Substitutions in a minibinder directed at a cupin type-2 domain-containing protein

The site on this cupin type-2 domain-containing protein posed a problem of mixed chemistry. Its strands, loops and helical segment placed charged and polar groups close to nonpolar side chains, so a binder had to cover hydrophobic surface without stripping water from polar groups left unpaired. Variants of a 68-residue minibinder were each compared with the parent, meaning the best design up to that point. All structures and outcomes were computed, with each design judged at its predicted interface, and none was measured.

Target sequence: MIWMLIKSIDNCSYTQVMDKTNLCELLHPKNENIEIGCSLAHAILEPGKASLPHKLNKSVEVYYILEGEGKMHIDNESAPVKPGDAIYIPPGSSQWIENLGDDPLKFLCVVTPPWQENDEELCI

Starting binder sequence: RTRRELILEALRKNQDELANVGVFYPQMGEAMRASGKYSEAELQGLAQRARDEAAGFRARIAELQAQL

The two are predicted to dock like this:
């Protein structure tokens, strides 16, 4: 019997969330009944897809790029991103990321304090 | 895979994406309106994004159909 809490993308249910990305939430204090200062999700954008511009009002978000290549947009700035890149997104900044490549873009989303629905707003 | 089969596969994918535009954006717009956090201009911006995406998929579908 394993006492460790282990969450795997192999058993994850992906849903298309408010910003049109397919997300699986791996660790969240409300889902796992654990004390943790952040939440962790795995996100997938298929080729030619992009998230909708959105912001978190209180939380910091960090993306860590696992696979694929894309273009990150924060406020009025943008830059290419590739595997191994970490992207800091301040609270209140508009963010969106696009997959300009031919392969799926896969990344982790770390949100601190843990992600909450009422903290997120679209920036349309 | 034959050229025709690849075109039909791309066509089905774009048709599915167009159908998703018609489901996702109305559901999102309804949620945004119910929240009370968004201006009418922001709601109209979402509607415009939906129209632009749909137009893109329709154009791609037309291009693919012309190759059959």
């Amino acid at each position: 019997m394993i006492w460790m809490l282990i969450k795997s993308i192999d058993n994850c249910s992906y849903t298309q969330v408010m910003d049109k990305t397919n997300l699986c939430e791996l660790l969240h204090p409300k889902n796992e009944n654990i004390e943790i200062g952040c939440s962790l999700a795995h996100a997938i954008l298929e080729p030619g897809k992009a998230s909708l511009p959105h912001k978190l009002n209180k939380s910091v978000e960090v993306y860590y790029i696992l696979e694929g290549e894309g273009k990150m947009h924060i406020d009025n700035e943008s830059a290419p991103v590739k595997p191994g890149d970490a992207i800091y997104i301040p609270p209140g900044s508009s963010q969106w990321i696009e997959n300009l490549g031919d392969d799926p873009l896969k990344f982790l989303c770390v949100v601190t304090p843990p992600w909450q629905e009422n903290d997120e707003e679209l920036c349309i | 895979r034959t050229r025709r089969e690849l075109i039909l596969e791309a066509l089905r994918k774009n048709q599915d994406e167009l159908a998703n535009v018609g489901v996702f954006y109305p559901q999102m717009g309804e949620a945004m309106r119910a929240s009370g956090k968004y201006s009418e201009a922001e709601l109209q911006g979402l509607a415009q994004r939906a129209r632009d995406e749909a137009a893109g998929f329709r154009a791609r579908i037309a291009e693919l159909q012309a190759q059959l």

The first variant, E17D+A31K, altered helix 1 of the starting design, which had no reliable pose from which to assign contacts. With these substitutions, predicted engagement with the target was enhanced, and the variant became the parent. Binder Asp17 formed a salt bridge with target Lys49, while binder Lys31 only grazed target Glu117. The bridge may have helped to seat the helix, although the two substitutions were not tested separately.

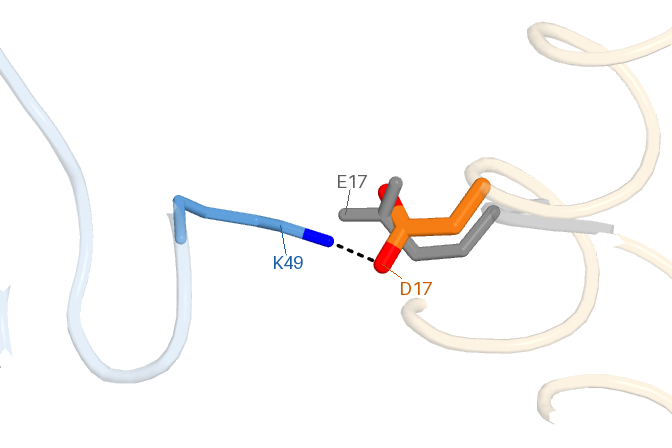
E17D is shown near target Lys49, with the old side chain in gray, the new one in orange and the target residue in blue. Throughout, dashed lines are the polar contacts of just the one model drawn; only those that persist from model to model count as bonds in the text.

In helix 2, E53Y replaced a glutamate that formed a salt bridge with target Lys20. It yielded a far looser predicted binder and was set aside. The variant could not be placed with confidence, plausibly because a bulky, neutral ring could not reproduce the charge pairing.

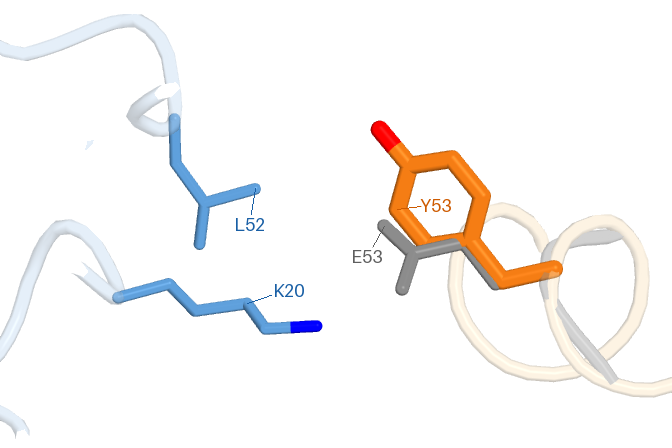
E53Y is shown with target Lys20 and Leu52, the variant laid onto the parent's pose.

D17Q+K37H+G45W changed three binder residues: Asp17, which paired with target Lys49; Lys37, in the loop, which hydrogen-bonded to the backbone of target Asn118; and Gly45, in helix 2, which brushed target Ile124. Once these were made, the modelled interaction was severely undermined, and the parent was retained. No dependable pose remained. Loss of either polar contact, or the bulk of tryptophan, could have been responsible.

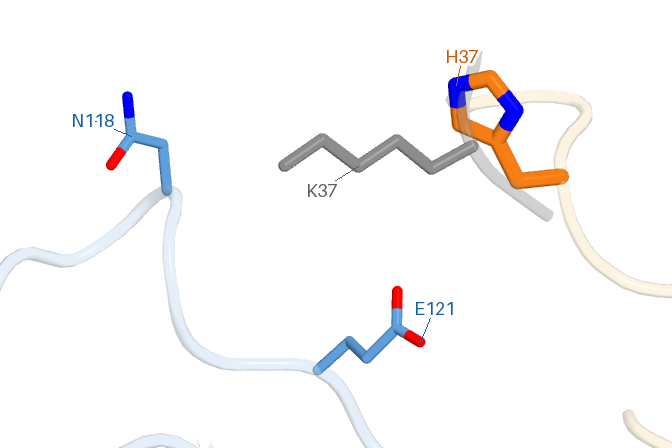
K37H is shown with target Asn118 and Glu121.

K37S+G45H kept binder Asp17 but again replaced the lysine that reached target Asn118 and the glycine beside target Ile124. Predicted engagement was greatly impaired, and the pair was dropped. The binder again lacked a reliable placement. Serine may have been too short to reach the target backbone, but its effect could not be separated from that of the histidine.

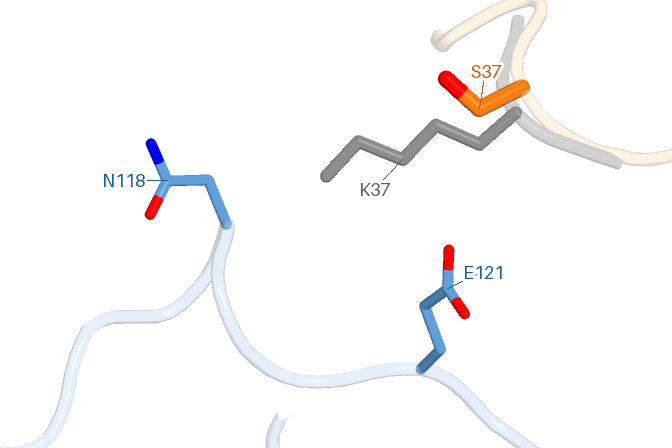
K37S is shown with target Asn118 and Glu121, the variant superimposed on the parent's pose.

R49E reversed the charge of a helix 2 arginine that rested against target Leu52. It yielded a binder predicted to be about equivalent to the parent, which stayed in place. Binder Glu49 made no persistent target contact, suggesting that the arginine had offered little net benefit.

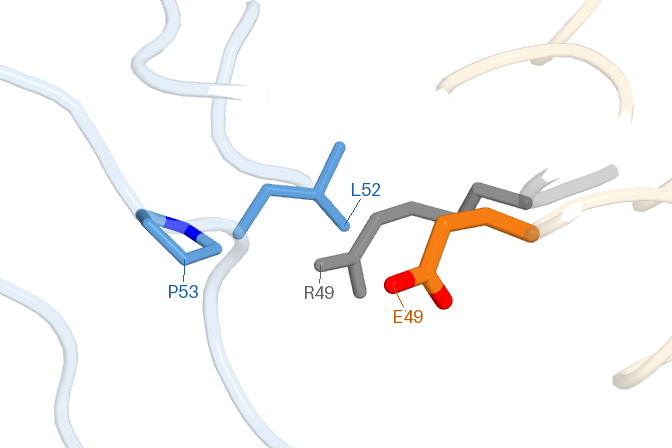
R49E is shown with target Leu52 and Pro53.

R49I exchanged the same arginine, beside target Leu52, for a branched hydrocarbon. Once it was made, the computed interaction was greatly strengthened, and the substitution was carried forward. Binder Ile49 made only marginal contact with target Ile124. A compact nonpolar residue may have suited these surroundings better than either charged one, but the contacts did not explain so large a gain.

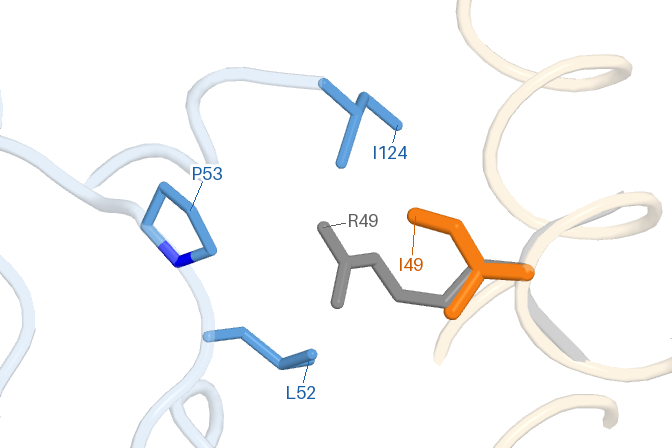
R49I is shown with target Leu52, Pro53 and Ile124.

In helix 1, M28L replaced a methionine that lay against target Met18. With leucine there, predicted engagement was enhanced, and this variant became the parent. Binder Leu28 kept the contact with target Met18 and added one with target Leu122, so its branched end probably fitted the nonpolar patch better than the linear methionine had.

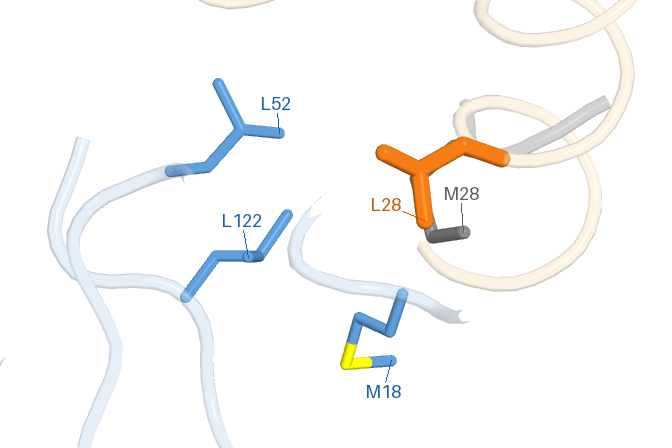
M28L is shown with target Met18, Leu52 and Leu122.

D17Q, now made alone, put a longer, neutral amide in place of the aspartate paired with target Lys49. It yielded a much looser predicted binder and was not kept. Binder Gln17 still hydrogen-bonded to the lysine, but a neutral partner was apparently a poor substitute for a carboxylate.

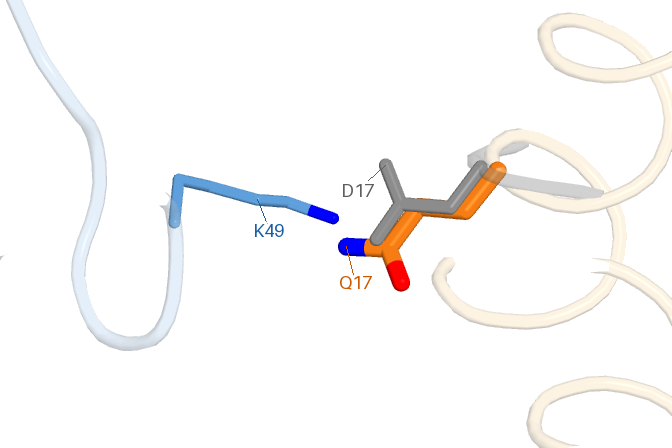
D17Q is shown with target Lys49.

D17N replaced the same salt-bridging aspartate with an amide of nearly identical size. Once it was made, the modelled interaction was sharply undermined, and Asp17 stayed in the binder. Asn17 scarcely reached target Lys49. Because the shape had changed so little, this pointed to negative charge as an important property at this position.

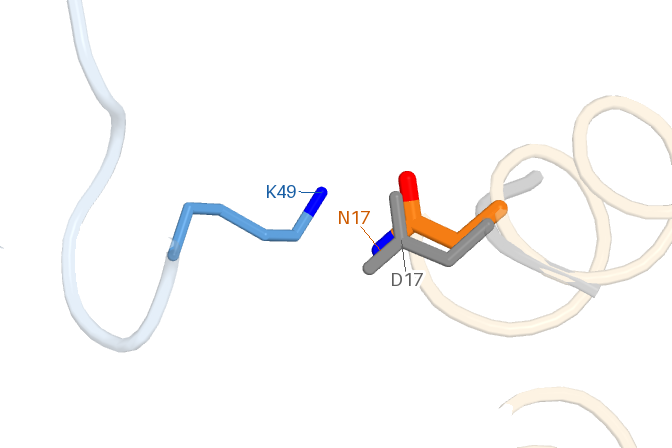
D17N is shown with target Lys49.

N20Q+Q27R altered binder Asn20, which hydrogen-bonded to target Gln16, and binder Gln27, which had no consistent partner on the target. With this helix 1 pair, predicted engagement was strongly impaired, and the parent was retained. Binder Gln20 only skimmed target Gln16, Arg27 found no lasting contact, and binder Met32 lost its packing against target Ile124. The longer amide may have spoiled the hydrogen-bond geometry, though a contribution from the arginine could not be excluded.

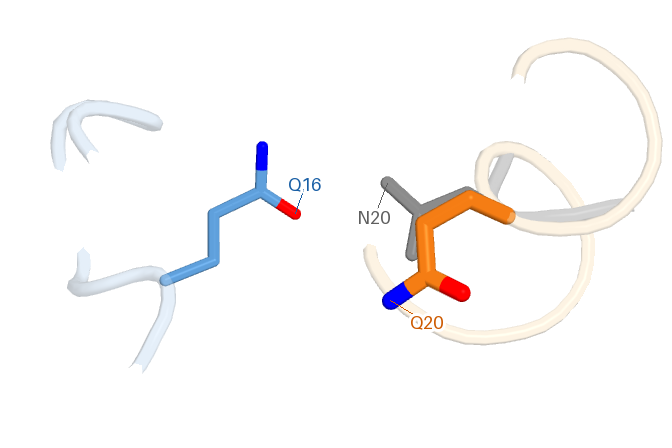
N20Q is shown with target Gln16.

E53D shortened the glutamate paired with target Lys20 by one methylene while keeping its charge. It yielded a far looser binder in the computation and was discarded. No trustworthy pose was obtained. Taken with E53Y, this suggested that the position needed an acid with the reach of glutamate.

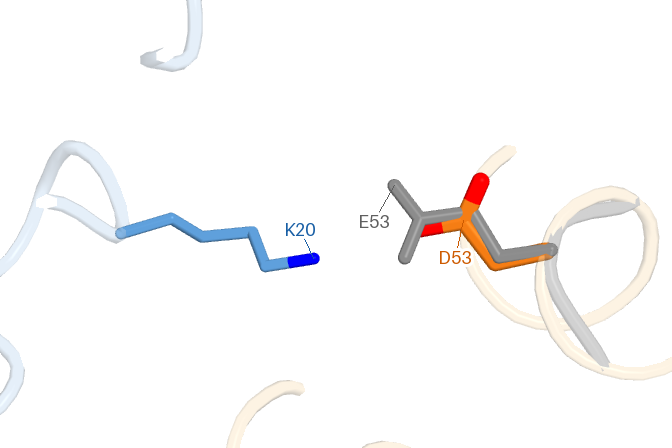
E53D is shown with target Lys20, the variant laid onto the parent's pose.

L28K introduced a charge where the binder's leucine contacted target Met18 and Leu122. Once it was made, the predicted interaction was severely undermined, and leucine was kept. The variant had no well-defined placement, consistent with the cost of burying an ammonium group against nonpolar side chains.

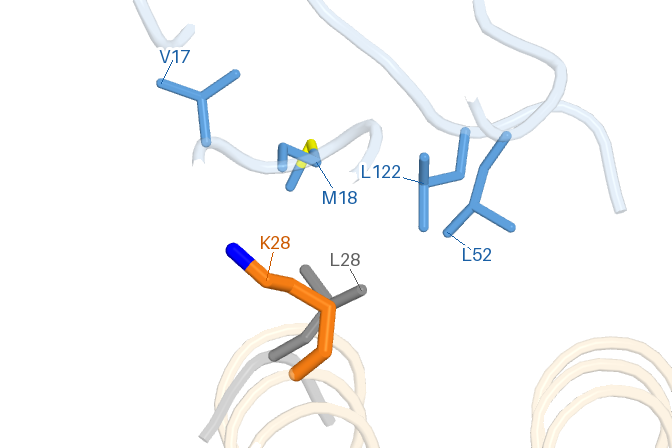
L28K is shown with target Val17, Met18, Leu52 and Leu122.

F24Q+L28V replaced binder Phe24, which lay against target Gln16 and Lys20, and Leu28, one helical turn away against target Met18 and Leu122. With both changes, modelled engagement was greatly impaired, and neither was adopted. The pose became uncertain. Removing the ring and shortening the leucine probably reduced the packing surface of helix 1, but the share due to each was unresolved.

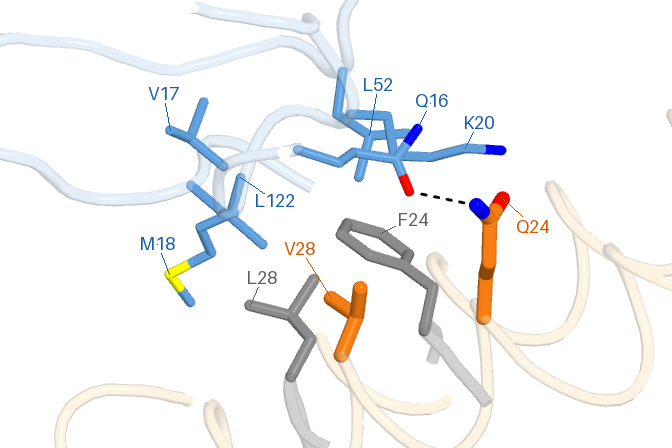
F24Q+L28V is shown with target Gln16, Val17, Met18, Lys20, Leu52 and Leu122.

E42Q+G45R+F57Y lay entirely in helix 2. In the parent, Glu42 lightly touched target Ile124, Gly45 no longer had a regular contact, and Phe57 grazed target Lys49. The combination yielded a tighter predicted binder and became the parent. Binder Gln42 hydrogen-bonded to the backbone of target Ile124, and binder Arg45 packed against the same residue. Tyr57 remained at the margin of target Lys49, while a salt bridge that binder Lys31 had by then formed with target Glu117 was lost. The added contacts around Ile124 plausibly outweighed that loss, although no single substitution could be credited.

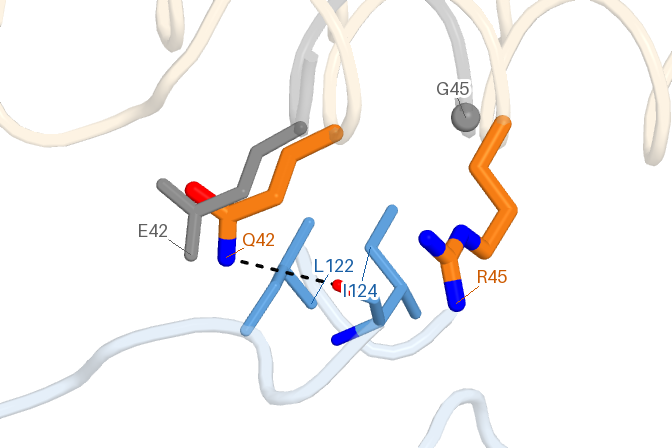
E42Q+G45R is shown with target Leu122 and Ile124.

F24D+Y25I+Y57L removed three binder rings: Phe24, against target Gln16 and Lys20; Tyr25, which both packed against and hydrogen-bonded to target Lys20; and Tyr57, at the edge of target Lys49. Once these were made, the computed interaction was heavily undermined, and the parent stood. The binder adopted a different pose, in which none of the new residues held a target contact. Loss of the aromatic surface around Lys20 was a likely cause, though it was not isolated.

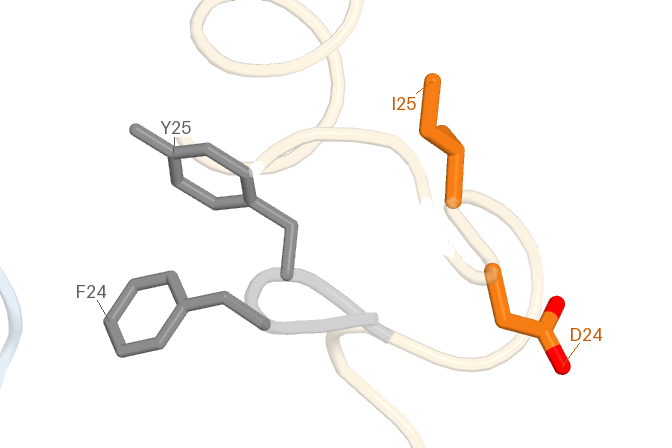
F24D+Y25I is shown with the parent laid onto the new pose, no target residue being near enough to draw.

Y38F removed the hydroxyl from a loop tyrosine that packed against target Glu121 and Leu122 and hydrogen-bonded to the Leu122 backbone. With this substitution, predicted engagement was greatly impaired, and tyrosine was retained. Binder Phe38 only brushed those two residues, and neighbouring Lys37 lost its hydrogen bond to the backbone of target Asn118. The hydroxyl therefore appeared to hold both the ring and the adjoining loop against the target.

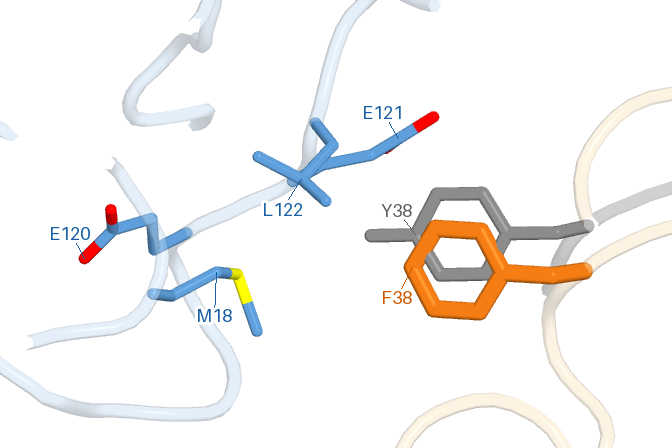
Y38F is shown with target Met18, Glu120, Glu121 and Leu122.

F24Y added a hydroxyl to the ring resting on target Gln16 and Lys20. It yielded a looser predicted binder and was not carried forward. Binder Tyr24 kept both packing contacts and gained hydrogen bonds to the backbone of target Met18 and Lys20, so the contacts did not account for the decline. Removing water from the hydroxyl may have cost more than those bonds returned.

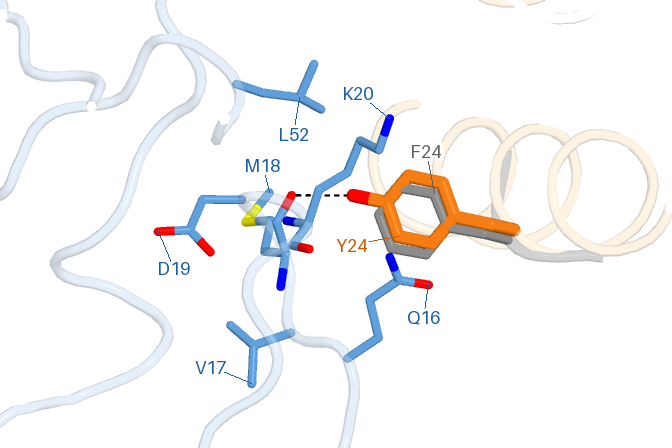
F24Y is shown with target Gln16, Val17, Met18, Asp19, Lys20 and Leu52.

The best design overall carried E17D+M28L+A31K+E42Q+G45R+R49I+F57Y. It ranked far above the starting design and had a confidently predicted interface.

Final binder sequence: RTRRELILEALRKNQDDLANVGVFYPQLGEKMRASGKYSEAQLQRLAQIARDEAAGYRARIAELQAQL

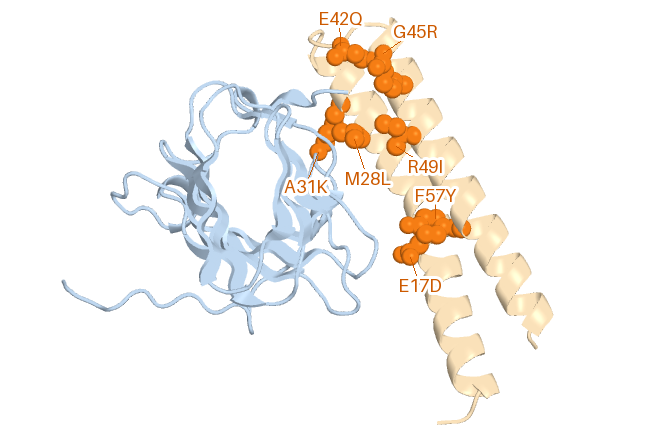
The final complex is shown with the target in pale blue, the binder in pale orange and the side chains that differ from the start as orange spheres.

Overall, the predictions favored a binder that paired two target lysines with acids of suitable length: Asp17 for target Lys49 and Glu53 for target Lys20. Along helix 1, they favored a short amide, Asn20, at target Gln16, and the rings of Phe24 and Tyr25 against target Lys20. The nonpolar patch of target Met18, Leu122 and Ile124 was covered by binder Leu28, Met32 and Leu46, with Gln42 and Arg45 adding contacts at Ile124, and isoleucine was preferred to a charged residue at binder position 49. In the loop, binder Lys37 and Tyr38 supplied hydrogen bonds to the target backbone.

Single substitutions indicated what the predictions disfavored in the binder: a neutral amide at position 17, a shorter acid or a tyrosine at 53, a positive charge at 28, loss of the hydroxyl at 38 and, less severely, addition of one at 24. Replacing Asn20 or Lys37, or removing the rings at 24 and 25, was also unfavorable, although that evidence came only from combined substitutions.